Mutating a minibinder against an alphaproteobacterial serine protease

The target is a serine protease from Alphaproteobacteria, possibly a single domain of it: MLAACASSGAPVARIAEPQIAQAYLPLQARIHLGIDTADGAAVVIAPGIAVTNAHNANLVDPKSIIGRRSDYDLMFFRARHGAPPQTAPVGVGAAVIAYGQGGGGALRIARGTVREIVRCQDCAAANYFIFANDRRREDNAGPGFSGGPVLDTAGRLVGITFGYKDSGRQRLIYAYDMERVRAELSALQKPAN

The starting binder, and first baseline, is: MDDEFYFPASDNIPSLRSYLRELEARLASGTLSPAEQREVRRRIKNVRERIRALERRARRRRR

Every structure here is computed, and every effect on binding is inferred from those models rather than measured.

Round 1 makes Y19F and R26P in the binder's first helix. Y19 rests against target A54, H55, S70 and D73 and hydrogen bonds to the S70 backbone, while R26 forms a salt bridge with target D71. The variant is predicted to associate with the target less readily than the baseline does, and is dropped. Its placement is too uncertain to assign contacts. Phenylalanine lacks the hydrogen-bonding hydroxyl, and proline removes a charge and tends to break helices, so either could be responsible.

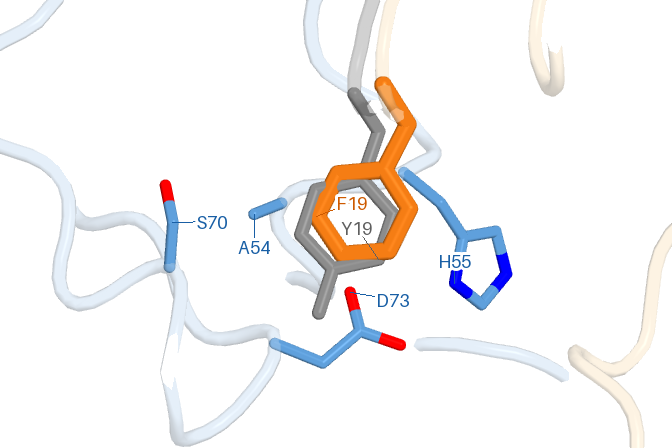
Y19F beside target A54, H55, S70 and D73, with the old side chain gray, the new one orange and target residues blue. Throughout, dashed lines are the polar contacts of just the one model drawn; the discussion ignores those that don't recur across predictions.

Round 2 pairs N12D with R26N. Binder N12, in the loop before the first helix, touches and hydrogen bonds to target D39, and R26 pairs with target D71. Predicted binding worsens, and the baseline stays. Again the model cannot place the binder reliably. Aspartate at 12 would face another carboxylate, and asparagine at 26 cannot make a salt bridge, so the cost may be electrostatic.

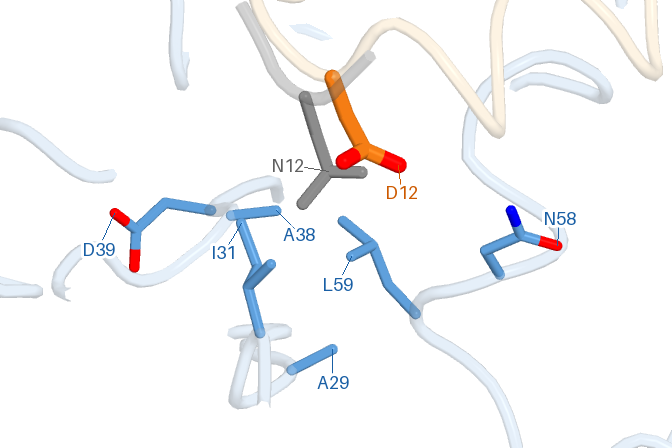
N12D with target A38, D39, N58 and L59.

Round 3 tries F7H and L23A. Binder loop residue F7 lies against target Y164, with their backbones hydrogen bonded, and L23 in the first helix touches target S70. On this prediction, the pair would make binding much weaker, so neither is kept. No dependable bound arrangement emerges. Both mutations give up hydrophobic surface, a plausible cause that cannot be pinned on either alone.

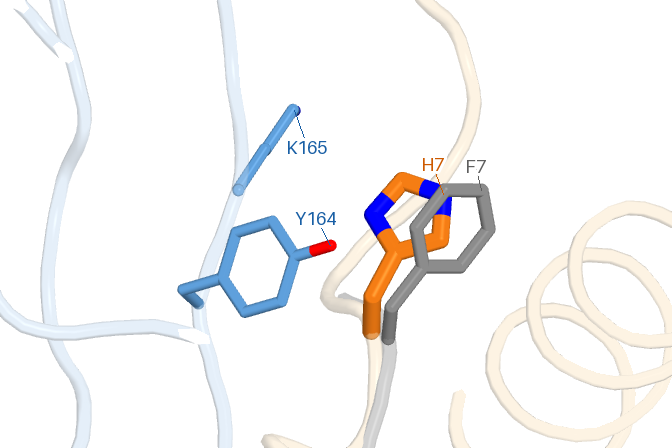
F7H next to target Y164 and K165.

Round 4 makes E39R and R43Q in the binder's second helix. E39 only grazes target D71. R43 lies against target D71 and Y72, hydrogen bonding to the D71 backbone and to Y176. Following these mutations, the target is expected to be bound far better than by the baseline, and this variant becomes the new baseline. R39 settles against D71 and Y72 and forms a salt bridge with D71, while Q43 retains only the backbone hydrogen bond. Binder V40 now reaches D71, and R26 loses its bridge there. Replacing an acid near D71 with a positive charge probably helps, though the contribution of Q43 is not isolated.

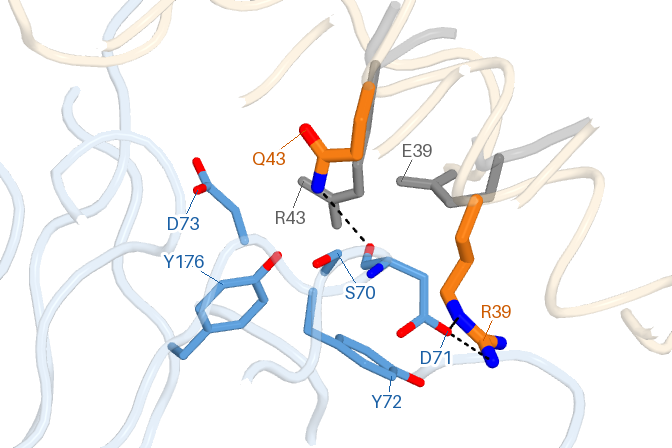
R43Q and E39R with target S70, D71, Y72, D73 and Y176.

Round 5 combines F7V and E22Q. F7 lies on target Y164. E22, in the binder's first helix, rests against target R68, forms a salt bridge with it and hydrogen bonds to S70. The modelled variant associates far less readily than the baseline and is set aside. V7 keeps the Y164 contacts, and Q22 keeps those of E22 except the salt bridge. Binder R61 gains a bridge to target D36, but R39 no longer lies against D71, Q43 loses its backbone bond, and A9 leaves target G163. The missing charge at 22, the smaller side chain at 7, or both may loosen the fit.

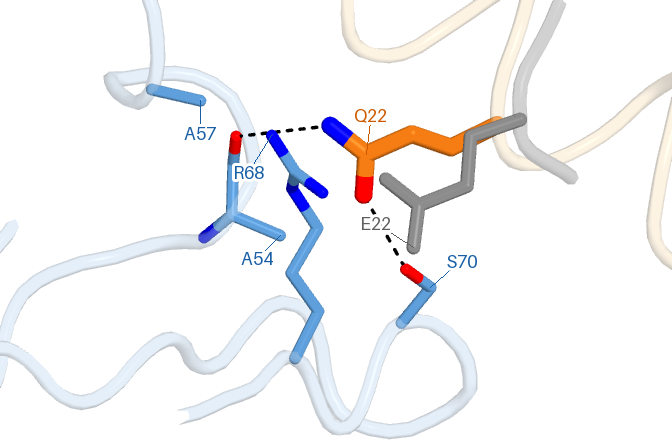
E22Q near target A54, A57, R68 and S70.

Round 6 introduces E22F and R39K. In the baseline, E22 bridges to target R68 and hydrogen bonds to S70, and R39 bridges to target D71 while lying against Y72. Computed binding worsens sharply, and the baseline is unchanged. F22 touches only S70, and K39 finds no lasting partner. Binder Y19 and L23 also lose S70, although A9 gains a backbone bond to target S146. With a salt bridge gone from each helix, this side of the interface appears to lose its anchoring.

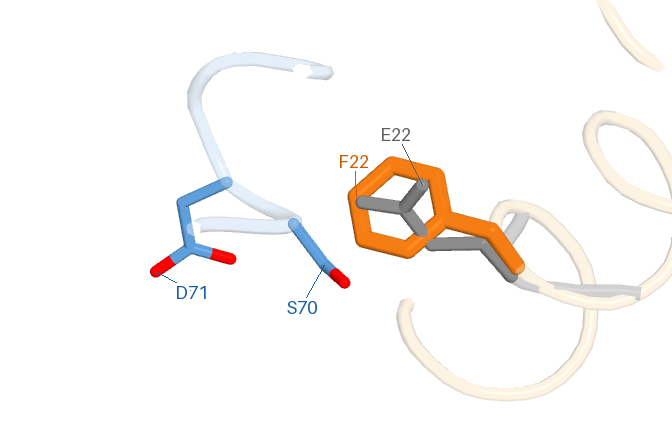
E22F with target S70 and D71, the old binder laid onto the new pose.

Round 7 tests D11E and P14N. Binder loop residue D11 touches target P143, and the backbone of P14, in the first helix, hydrogen bonds to target N58. The prediction is that these mutations would weaken binding, so they are discarded. E11 still touches P143, but N14 only brushes N58. Proline may hold the start of the helix in a shape suited to that hydrogen bond, though the longer acid at 11 could also matter.

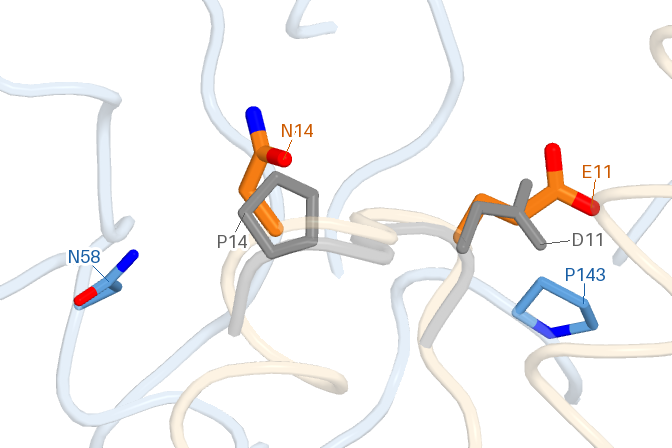
D11E and P14N with target N58 and P143.

Round 8 makes E4Q and F7L in the binder's N-terminal loop. E4 touches and hydrogen bonds to target Y174, and F7 rests on target Y164. After this change, the target is expected to be bound worse than by the baseline, which stays. Q4 shifts to target Y128, L7 preserves the Y164 contacts, and binder R26 regains its bridge to D71. Losing the Y174 interaction is the clearest change and a possible cause, but L7 is not cleared.

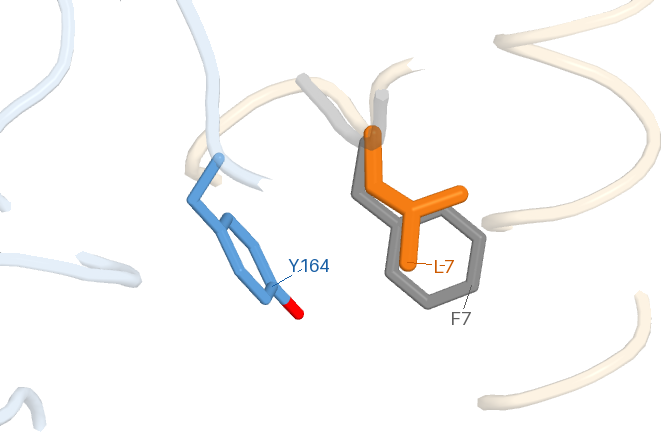
F7L against target Y164.

Round 9 pairs Y6I with E36Q. Y6, in the binder's loop, lies against target F162 and Y174, while E36 in the second helix sits near the like charge of target D71. This variant is predicted to associate more readily than the baseline and replaces it. I6 fits against G163 and Y174, and binder A9 trades its contact with G163 for Y164. Q36 only skims target R69 and D71. Relief of charge repulsion is a likely benefit, and β-branched isoleucine may suit a segment running along a target strand, but the two effects are not separated.

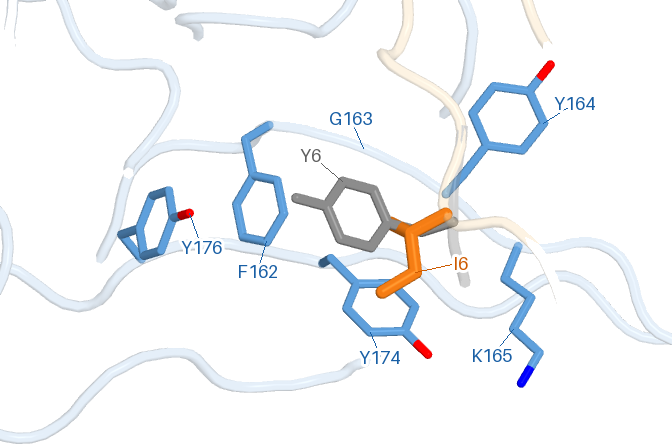
Y6I among target F162, G163, Y164, Y174 and Y176.

Round 10 tries F5I and A9L in the binder's loop. F5 has only glancing contact with target Y164 and K165. A9 touches target S146 and Y164, and its backbone hydrogen bonds to G144, S146 and F162. Predicted binding holds about level, and the baseline is retained. I5 remains peripheral. L9 spreads across G142, F145, S146, F162, G163 and Y164 but loses the F162 backbone bond, and binder Q43 gains contact with D71. The added packing may simply offset the lost bond.

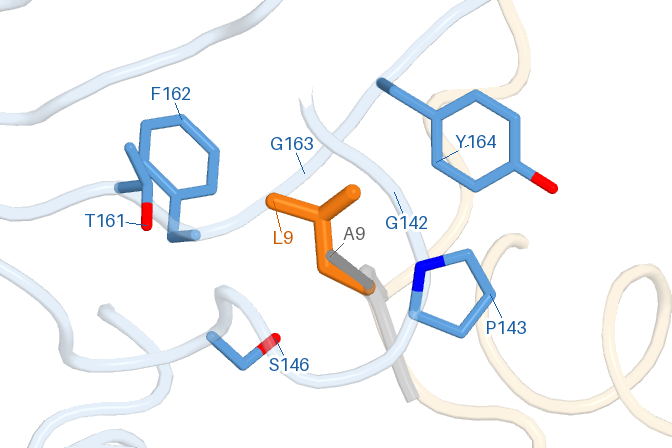
A9L with target G142, S146, F162, G163 and Y164.

Round 11 makes R26D and A53V. Binder R26 now only grazes target R68 and S70, and A53 in the second helix has no consistent target partner. By this prediction, binding would be about the same, so the mutations are not adopted. D26 just brushes S70, and V53 stays off the interface. Even a charge reversal at 26 seems tolerated, presumably because this baseline no longer relies on it to pair with D71.

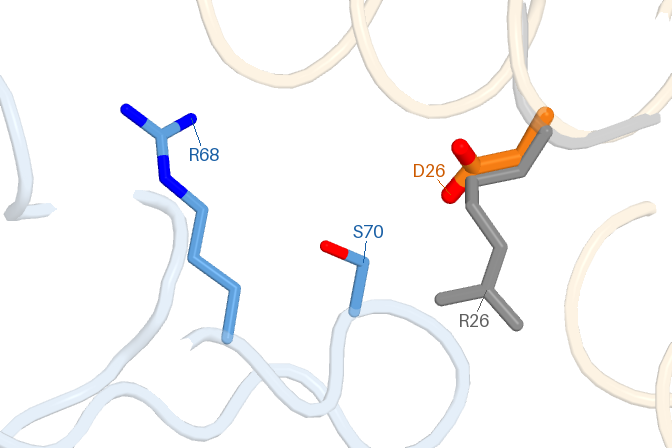
R26D near target R68 and S70.

Round 12 swaps arginine for lysine with R39K and R61K. Binder R39 lies against target D71 and Y72, with a salt bridge to the former and a hydrogen bond to the latter. R61, near the binder's C-terminus, makes no lasting contact. With these mutations, the target is expected to be bound less well, and the baseline stands. K39 still touches both residues but forms neither polar interaction, and K61 just grazes target C5. New contacts from binder E22 to S70 and from R26 and Q43 to D71 do not compensate. As in round 6, lysine fails to make the bridge, suggesting that arginine's reach and broad guanidinium group matter beyond charge.

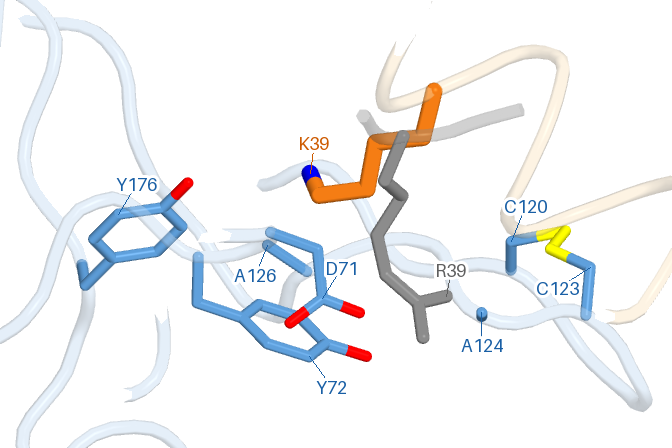
R39K with target D71, Y72, C123, A124 and Y176.

Round 13 combines A9L and S10T. A9 is held by backbone bonds to target G144, S146 and F162, while its loop neighbour S10 lightly touches target D39, H55, N56, P143, G144 and S146. The modelled variant associates about as readily as the baseline and is not carried forward. L9 again makes broader contact, now including T161, but keeps only the G144 bond. T10 rests on H55 and binder N12 reaches target A38, while binder L16 leaves H55 and S18 loses its hydrogen bond to target N58. Gains and losses seem to cancel.

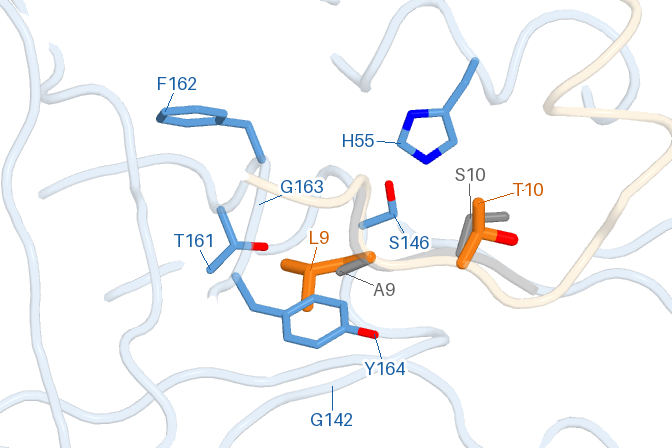
A9L and S10T with target H55, G142, S146, T161, F162 and Y164.

Round 14 makes S10A and S15A. Binder S10 skims the target around D39, H55 and G144, and S15 in the first helix brushes target H55, N58 and L59. Computed binding worsens greatly, and both serines stay. A10 remains in light contact, A15 rests on N58, and binder Y19 gains a hydrogen bond to D73. A9 loses Y164 and S18 loses its N58 bond, though round 13 tolerated the latter loss. These contacts do not explain so large a drop. The hydroxyls might help shape the binder's own loop and helix start.

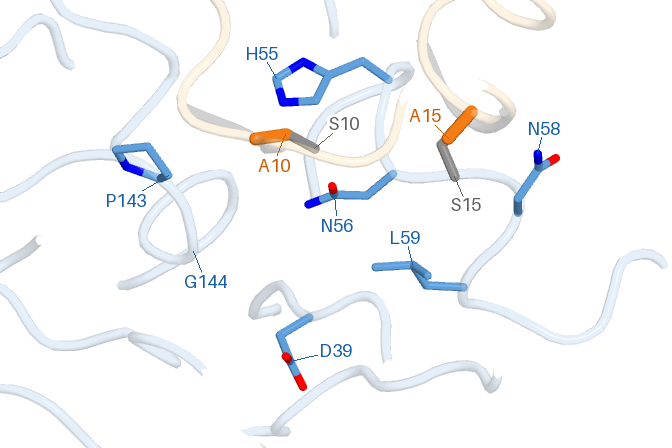
S10A and S15A with target D39, H55, N56, N58, L59 and G144.

Round 15 pairs F7L with A9L. F7 lies along target Y164, and A9 makes its backbone bonds to target G144, S146 and F162. On this prediction, binding would be essentially no different, and the baseline remains. L7 keeps the Y164 contacts. L9 touches G142, S146, G163 and Y164 but again lacks the F162 bond. Binder R39 gains target A124, and S18 loses its N58 bond. Leucine at 7 thus appears acceptable in this setting, which hints that E4Q contributed to the decline in round 8.

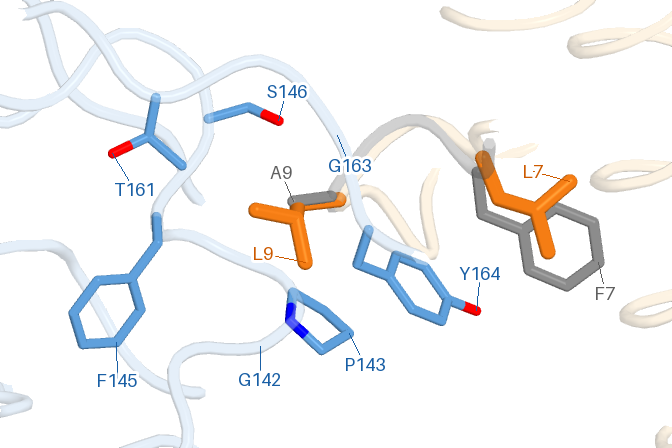
A9L and F7L with target G142, F145, S146, G163 and Y164.

The best design comes from round 9 and carries Y6I, E36Q, E39R and R43Q. It has a confidently modelled interface and is predicted to bind far better than the starting binder: MDDEFIFPASDNIPSLRSYLRELEARLASGTLSPAQQRRVRRQIKNVRERIRALERRARRRRR

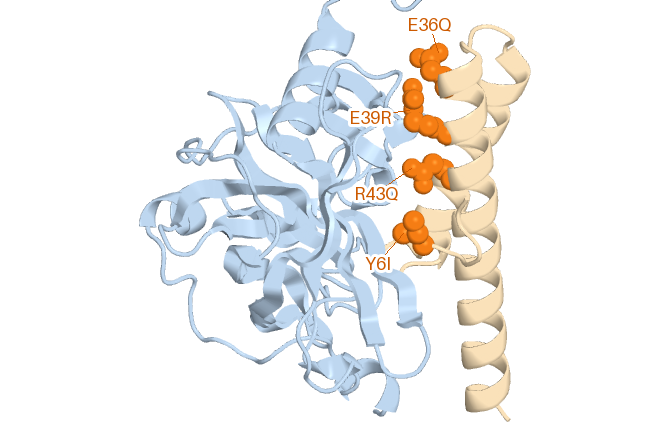
The whole final complex, with the target pale blue, the binder pale orange and side chains that differ from the start as orange spheres.

The predictions favor a binder loop that runs along the target's F162 to K165 strand, secured by backbone hydrogen bonds from binder positions 7 and 9. They favor isoleucine at 6, against target G163 and Y174, and a large hydrophobic side chain at 7, against Y164. Phenylalanine serves there and leucine can, whereas histidine and valine appear only in much poorer variants. Alanine suffices at 9, where leucine adds contacts without a predicted gain.

On the helices, the predictions favor charges that complement the target: glutamate at 22 for target R68, arginine rather than lysine at 39 for D71 and Y72, and neutral glutamine at 36 and 43. Binder Y19 and L23, both against target S70, are best kept, as are E4, S10, N12, P14 and S15, though each was changed only alongside another residue. Positions 5, 26 and 53 look tolerant in the final design. The changes to avoid are placing acids close to target D71 or D39, giving up the salt bridges at 22 and 39, and removing both serine hydroxyls at 10 and 15.